A tryptophan, the only one in the target chain, stood at one edge of a binding site made of β-strands rich in valine, leucine and aromatic side chains. The target was a YadA-like family protein from Gammaproteobacteria, possibly a single domain of it, and the binder was a 69-residue minibinder with two helices joined by a loop.

Target sequence: MGAIDDRVTNLGDQMQQAFYDTNQRIDDVKKHANAGIAAAMALEAAPYLAGKYTYAVGAAYHGGENAVGVTLRKTADNGRWSLSGGVAAASQGDPSFRVGLSGSFN

Starting binder: SSPEKTAKLAEAAEAIAKKWMQKLKELEVKEPDSPEDIKKMLEVMTELGKKLAEELSEKVKEIEEMEKE

Folding the sequences together gives this model.
């Protein structure tokens, strides 16, 4: 068995391992993407109520992944502006958060 | 997932909401008077949001690990 035959066999094994590893990475990327979508879907809007702290809890499912989220809103006494934020965690992946300021014009 | 897991996750999320409210009350958030006030408020909310998101994620992981037993 010549050295070339051994090198062809080793290359074939390396190629098969690379295909297997790539498919696993594609599956992981898909799972993380679906988890991120579920996390975004889980952010339920908190009610806009003048002078109050309000909250909402949400849950979502997307593509085999689950997430839970919570939002909090503080609306000014005159109802003119709100500060809001949300945090979410999915069955995998990094946690998510958002913040926002909203208001009204006369 | 099971109904018990969903209930535990909802309880964890509600606890995060209460902690968030408490921290905002401590900061005495007020109507912003200037672009600089808005910037400072968003920076504080962002730092707080990162911390609370990590706490929620850790609680979710704990709940997931408990159900393996």
């Amino acid at each position: 068995m010549g050295a070339i035959d051994d090198r062809v066999t080793n290359l074939g094994d390396q190629m098969q391992q690379a295909f297997y590893d790539t498919n696993q990475r594609i599956d992981d990327v898909k799972k993380h993407a679906n988890a991120g979508i579920a996390a975004a879907m889980a952010l339920e809007a908190a009610p806009y109520l003048a002078g109050k702290y309000t909250y909402a809890v949400g849950a979502a499912y997307h593509g085999g992944e689950n997430a839970v989220g919570v939002t909090l809103r503080k609306t000014a006494d005159n109802g003119r502006w709100s500060l809001s934020g949300g945090v979410a965690a999915a069955s995998q992946g990094d946690p998510s958060f958002r913040v926002g300021l909203s208001g009204s014009f006369n | 997932s099971s109904p018990e897991k969903t209930a535990k996750l909802a309880e964890a999320a509600e606890a995060i909401a209460k902690k968030w409210m408490q921290k905002l009350k401590e900061l005495e958030v007020k109507e912003p008077d200037s672009p600089e006030d808005i910037k400072k408020m968003l920076e504080v909310m962002t730092e707080l949001g990162k911390k609370l998101a990590e706490e929620l994620s850790e609680k979710v992981k704990e709940i997931e690990e408990m159900e393996k037993e």

All structures and binding changes were computed, and none was confirmed by measurement. Each mutant was built on and compared with the parent, the best design up to that point.

## Mutant 1: K50E and E54T

In the binder's second helix, Lys50 lay against target Phe97 and Glu54 grazed Pro95. Predicted affinity seemed about the same as the parent's, and the parent was kept. Both contacts survived, suggesting that Phe97 met the side chain's hydrocarbon stem and was indifferent to its charge.

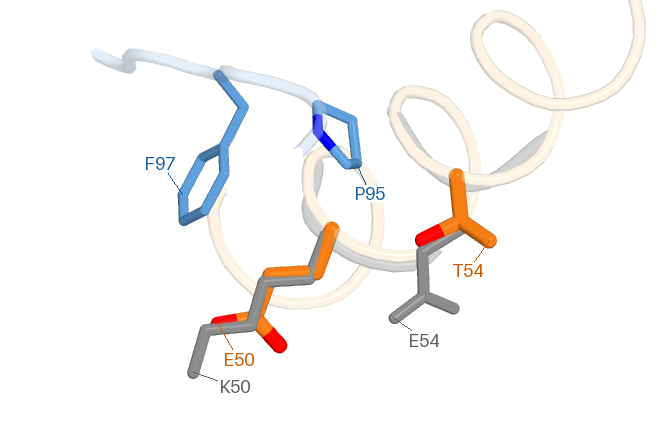
K50E and E54T beside target Pro95 and Phe97, with old side chains gray, new ones orange and target residues blue. Here and below, any dashes link polar atoms that lie close in one sampled model; the discussion ignores those that don't recur across predictions.

## Mutant 2: L24V and E31P

Binder Leu24, in the first helix, rested on target Tyr53, while Glu31, in the loop, packed against and hydrogen-bonded to Trp81. With these substitutions, the binder was expected to bind far less tightly, and both were dropped. No reliable pose emerged. Valine's shorter reach or proline's backbone constraint could have been responsible.

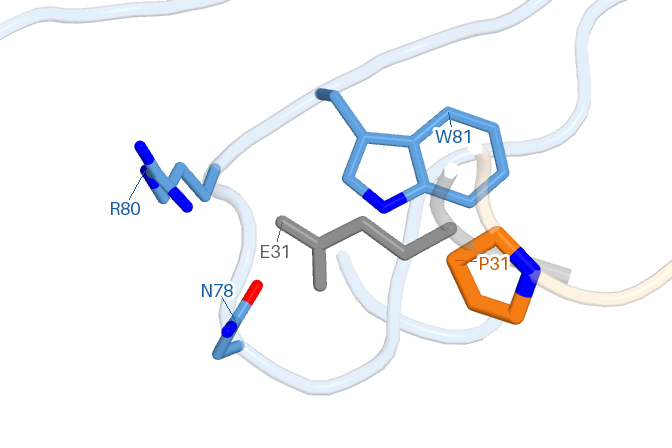
E31P laid onto the parent's pose, near target Asn78, Arg80 and Trp81.

## Mutant 3: E26A

Glu26, in the binder's first helix, had no lasting target contact. Under E26A, computed affinity held steady, so the parent stayed. The alanine likewise made no steady contact, which probably explained the tolerance, although binder Val29 settled against target Trp81.

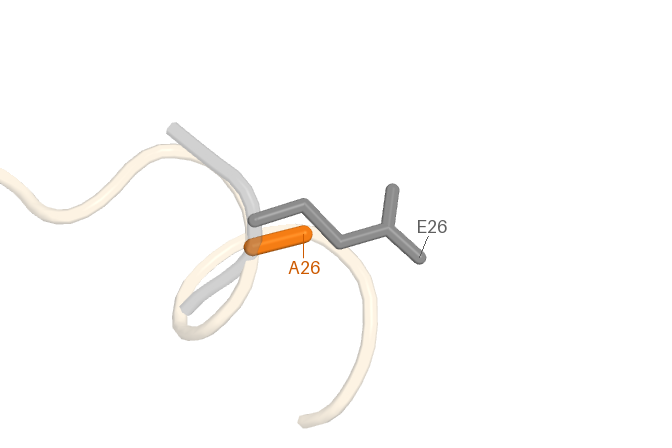
E26A, with no target residue close enough to draw.

## Mutant 4: M21K and S57K

Binder Met21 touched target Tyr53 and Leu72 from the first helix, and Ser57 touched Pro95 from the second. The mutant's predicted affinity was lower, and it was discarded. Lys21 kept only Tyr53. Lys57 added a hydrogen bond to the backbone of target Gly93, but binder Val60 left Ala89. Placing charges beside nonpolar surface may have cost more than the bond returned.

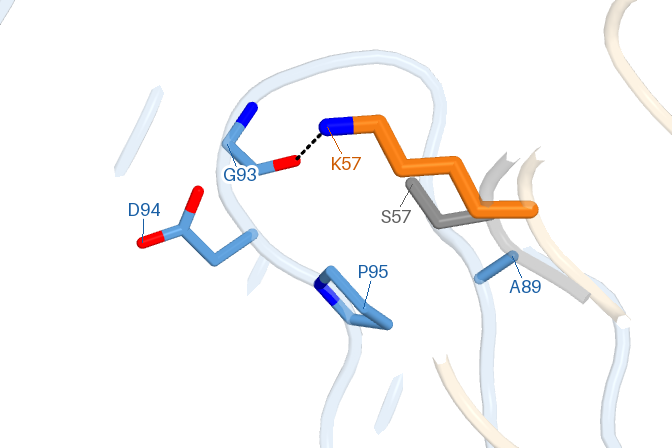
S57K near target Ala89, Gly93, Asp94 and Pro95.

## Mutant 5: M21F

Binder Met21, the contact to target Tyr53 and Leu72, was now changed alone. With M21F, binding was expected to be about as tight, and methionine was retained. Phe21 kept only Tyr53, as lysine had, so losing Leu72 was probably not enough to explain the previous result.

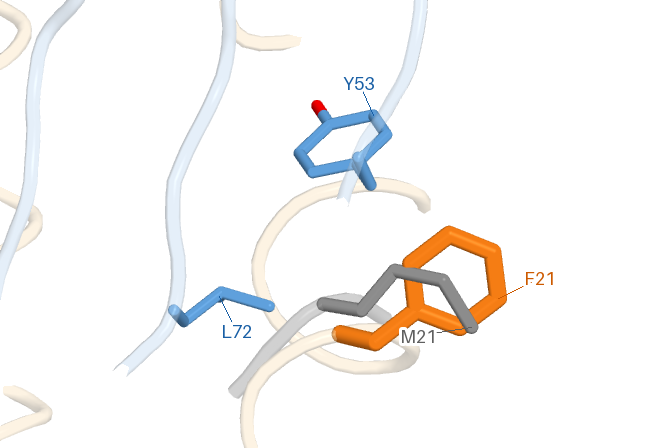
M21F beside target Tyr53 and Leu72.

## Mutant 6: L24I and E31S

These substitutions again replaced the binder's Leu24, on target Tyr53, and Glu31, on Trp81. Modelled affinity fell steeply, and neither was kept. The complex could not be placed with confidence. Isoleucine, like valine, branches near the backbone and suits a helix less well than leucine, but the lost acid was an equally plausible cause.

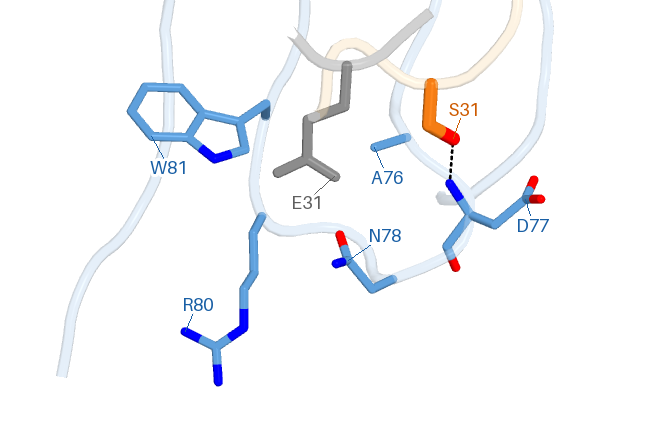
E31S near target Ala76, Asp77, Asn78, Arg80 and Trp81.

## Mutant 7: E31A and S57R

Binder Glu31 had engaged target Trp81, and Ser57 had sat on Pro95. Predicted affinity came out far below the parent's, and the mutant was rejected. Again there was no dependable pose. Leu24 was intact this time, which cast suspicion on the loss of Glu31, though a bulky cation at position 57 might also have hurt.

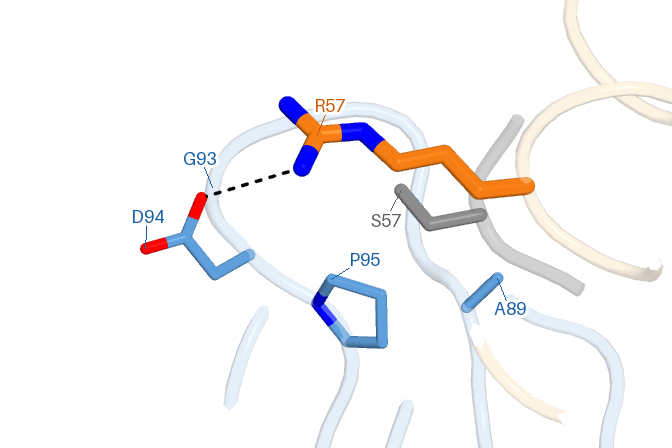
S57R near target Ala89, Gly93, Asp94 and Pro95.

## Mutant 8: I38F and E54R

In the binder's second helix, Ile38 packed against target Leu101 and Glu54 brushed Pro95. With this pair, the binder was expected to bind less tightly, so the parent remained. Phe38 reached Trp81 as well as Leu101, and Arg54 still only brushed Pro95. The contacts did not explain the decline.

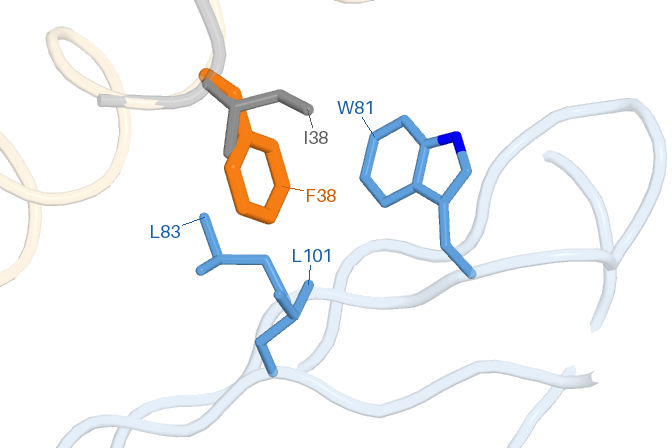
I38F near target Trp81, Leu83 and Leu101, with the parent laid onto the new pose.

## Mutant 9: E31Y and M41E

Binder Glu31 had held target Trp81, and Met41, in the second helix, had covered Leu83. Under these substitutions, predicted affinity went down, and they were abandoned. Tyr31 moved to target Lys74, Thr75 and Ala76, and the backbone of binder Val29 hydrogen-bonded to Lys74. Glu41 stayed on Leu83, where a carboxylate was probably a poor match.

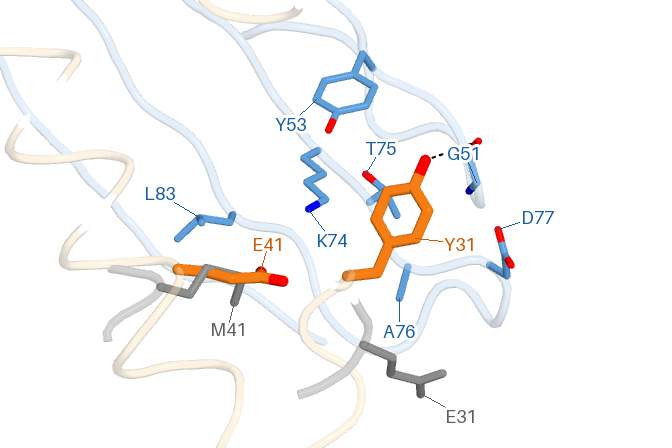
E31Y and M41E near target Tyr53, Lys74 to Asp77 and Leu83, with the parent laid onto the new pose.

## Mutant 10: E31D

This substitution shortened binder Glu31, the partner of target Trp81, while keeping its charge. Computed affinity appeared unchanged, and the parent was kept. Asp31 had no steady target contact, while binder Met45 gained Ser84 and Gly85. The direct Trp81 contact thus looked dispensable, and the acid may have mattered more for its charge or the loop's shape.

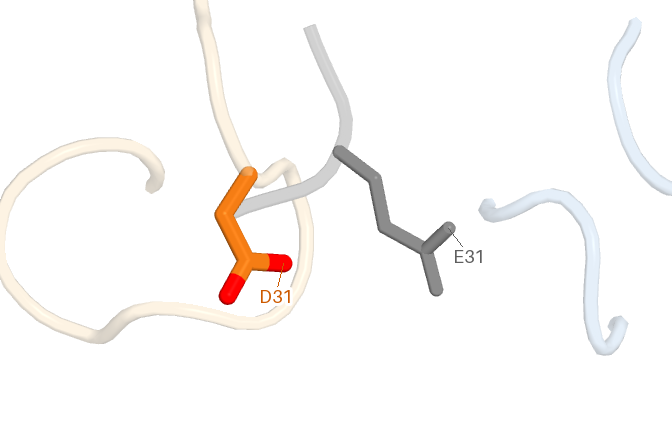
E31D with the parent laid onto the new pose and no target residue close enough to draw.

## Mutant 11: A10K and V29L

Binder Ala10, in the first helix, just reached target Val57, and Val29, in the loop, just reached Leu83. With both changed, the binder was expected to bind more tightly, and this mutant became the parent. Lys10 made no steady contact and Leu29 still only skimmed Leu83, so the contacts accounted poorly for the gain, and neither substitution could be credited alone.

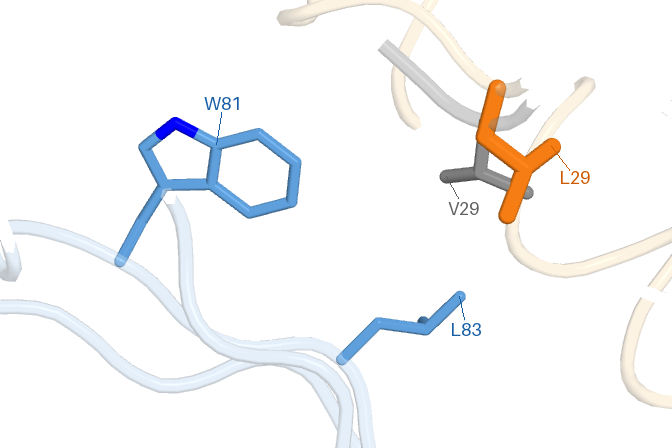
V29L beside target Trp81 and Leu83.

## Mutant 12: E31D and L42E

In the new parent, Glu31 packed against target Trp81, and Leu42, in the second helix, lightly touched Leu83 and Val99 to Leu101. Modelled affinity held steady, and neither substitution was adopted. Asp31 packed against and hydrogen-bonded to Trp81, Glu42 had no steady contact, and the first helix traded some partners. Position 42 was probably peripheral enough to accept a charge.

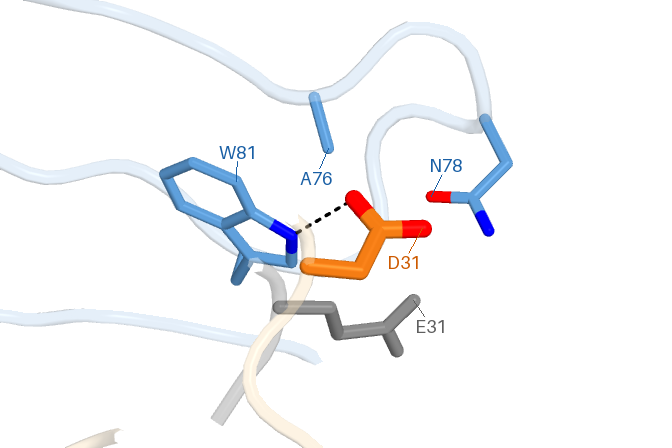
E31D near target Ala76, Asn78 and Trp81.

## Mutant 13: E31N and P32L

Binder loop residues Glu31 and Pro32 both leaned on target Trp81. The mutant's predicted affinity was lower, and it was set aside. Asn31 merely grazed Asp77 and Leu32 moved to Lys74, while binder Met41 lost Trp81 and Ile38 lost Leu101. Without its acid and rigid proline, the loop seemed to rearrange and loosen the neighboring helix's packing.

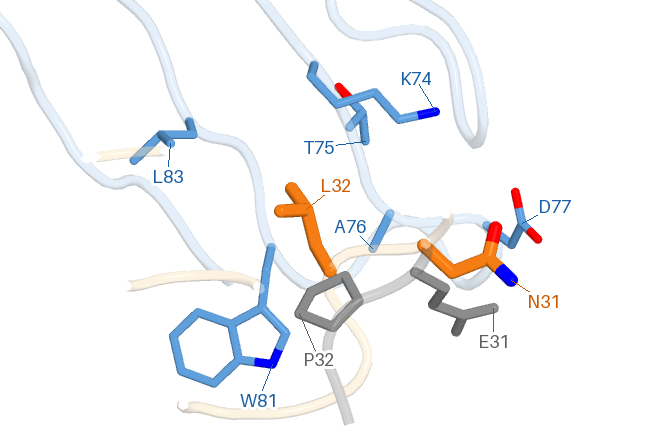
P32L and E31N near target Lys74 to Asp77, Trp81 and Leu83, with the parent laid onto the new pose.

## Mutant 14: K25M and M41V

Binder Lys25, in the first helix, lay on target Tyr53, and Met41 spanned Trp81 and Leu83. With these substitutions, weaker binding was expected, so the parent stayed. Met25 kept Tyr53, but Val41 reached only Leu83, and first-helix contacts shifted. Valine may have been too short, though its effect was not isolated.

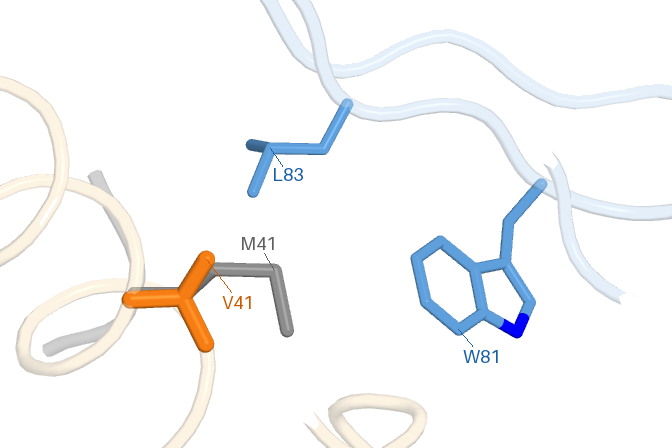
M41V beside target Trp81 and Leu83.

## Mutant 15: A13W

Binder Ala13, in the first helix, faced target Val57. Under A13W, computed affinity dropped sharply, and the substitution was discarded. No trustworthy pose was found. Most likely the helix lay too close to the strands here to make room for an indole ring.

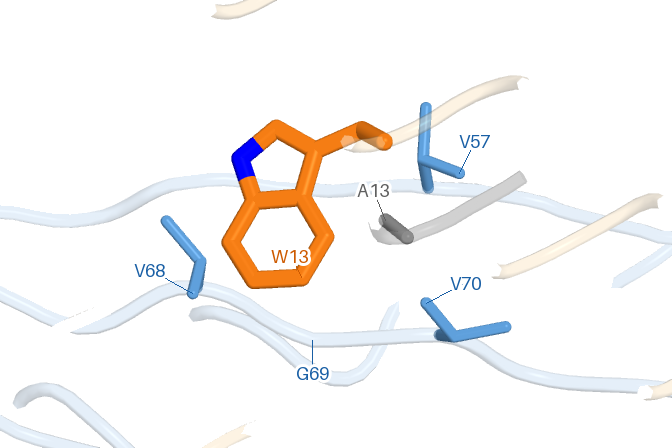
A13W near target Val57, Val68, Gly69 and Val70.

## Mutant 16: G49T

Binder Gly49, in the second helix, made only glancing contact with target Val87 and Phe97. Predicted affinity was higher than the parent's, and G49T was carried forward. Thr49 packed against Gly85, Phe97 and Val99, apparently filling a hollow left by glycines facing each other. In the first helix, Trp20 lost Gly85 and Leu72, while Met21 gained Thr54 and Tyr55.

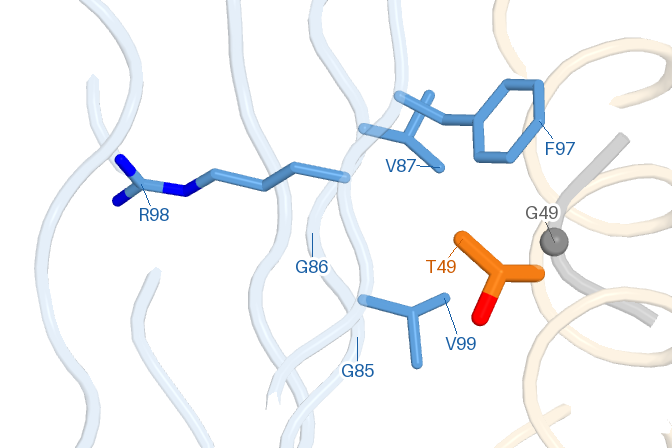
G49T among target Gly85 to Val87 and Phe97 to Val99.

## Mutant 17: L29V and T49G

In the parent, the backbone of Leu29 hydrogen-bonded to target Lys74, and Thr49 nestled among Gly85, Phe97 and Val99. With both reverted, the binder was expected to bind far less tightly, so leucine and threonine stayed. Val29 had no steady contact, and Gly49 again barely reached the strands. Reopening the hollow probably explained part of the loss, and its size hinted that Leu29 also contributed.

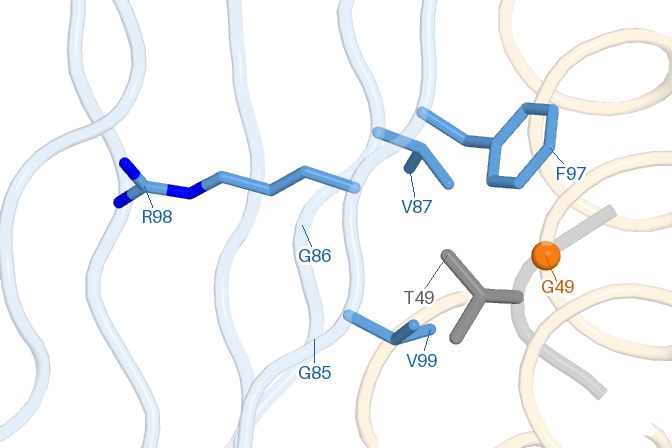
T49G among target Gly85 to Val87 and Phe97 to Val99.

## Mutant 18: I38V and M41F

Binder Ile38 sat on target Leu101, and Met41 on Trp81 and Leu83. Under this pair, modelled affinity went down, and the parent was retained. Both new side chains kept those partners, but binder Leu29 lost its backbone hydrogen bond to Lys74. A rigid ring may have fitted less well than flexible methionine, or the smaller valine may have packed more loosely.

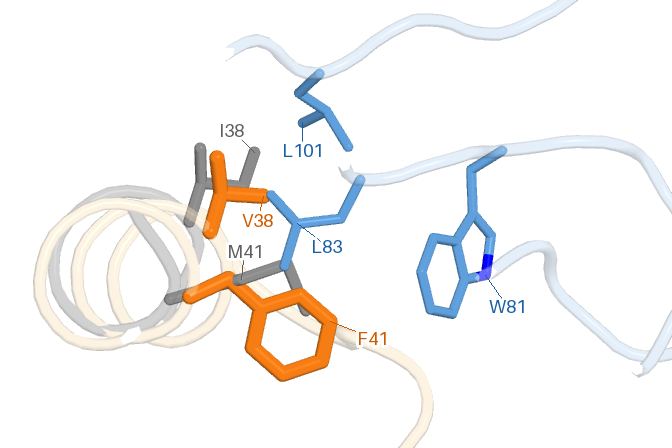
M41F and I38V near target Trp81, Leu83 and Leu101.

## Mutant 19: A13G and L52M

Binder Ala13 lightly touched target Val57 and Val70, while Leu52, in the second helix, packed against Val70, Leu72 and Val87. Predicted affinity rose, and the mutant became the parent. Gly13 also skimmed Val68, Met52 kept Leu72 and Val87, and binder Glu14 gained a hydrogen bond to Tyr55. Glycine may have let the first helix settle closer, consistent with the tryptophan result, but methionine could equally have helped.

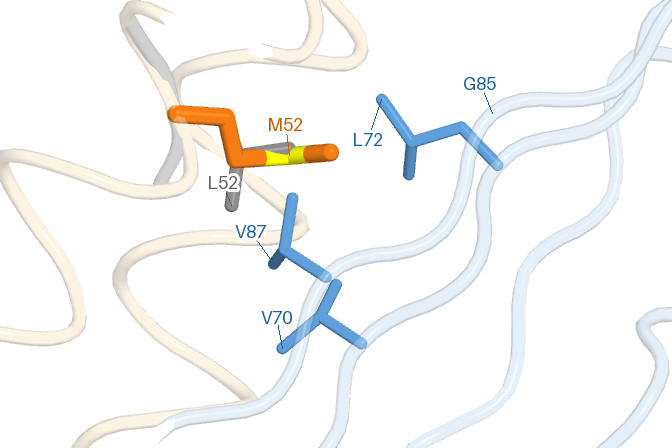
L52M near target Val70, Leu72, Gly85 and Val87.

## The final design

Mutant 19 was the best design overall. It carried A10K, A13G, V29L, G49T and L52M, had a confidently modelled interface, and was predicted to bind far more tightly than the starting binder.

Final binder: SSPEKTAKLKEAGEAIAKKWMQKLKELELKEPDSPEDIKKMLEVMTELTKKMAEELSEKVKEIEEMEKE

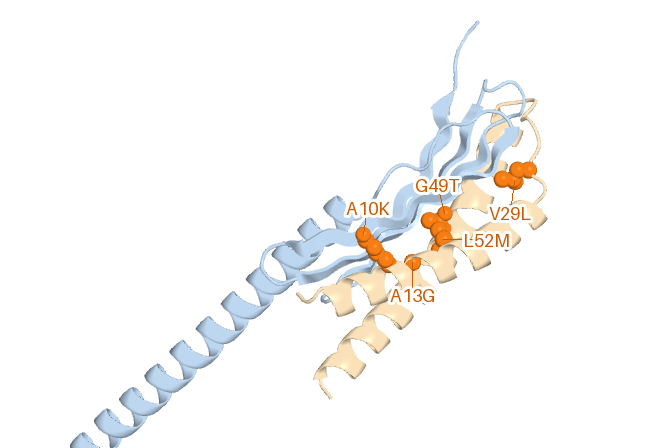
The final complex, with the target pale blue, the binder pale orange and side chains that differ from the start as orange spheres.

## What the predictions favored

The predictions favored largely nonpolar packing across the strands. In the binder's first helix, Leu9 covered target Val68, Glu14 and Ala17 met Tyr55, and Met21, Leu24 and Lys25 surrounded Tyr53. In the second, Ile38, Met41 and Met45 covered Trp81, Leu83, Val99 and Leu101, while Met52, Ala53 and Leu56 gathered around Val87.

The clearest size preferences were for a very small residue at binder position 13 and threonine over glycine at 49. Near target Trp81, the favored loop had Leu29, an acid at 31 and Pro32. Binder positions 26, 42 and 50 tolerated changes of charge, and 21 accepted phenylalanine.

Bulk at position 13 was strongly disfavored. Predicted binding also fell whenever a mutant removed the acid at 31, replaced Leu24, Ile38 or Met41, or put a long cation at 57, although each of those substitutions came paired with another.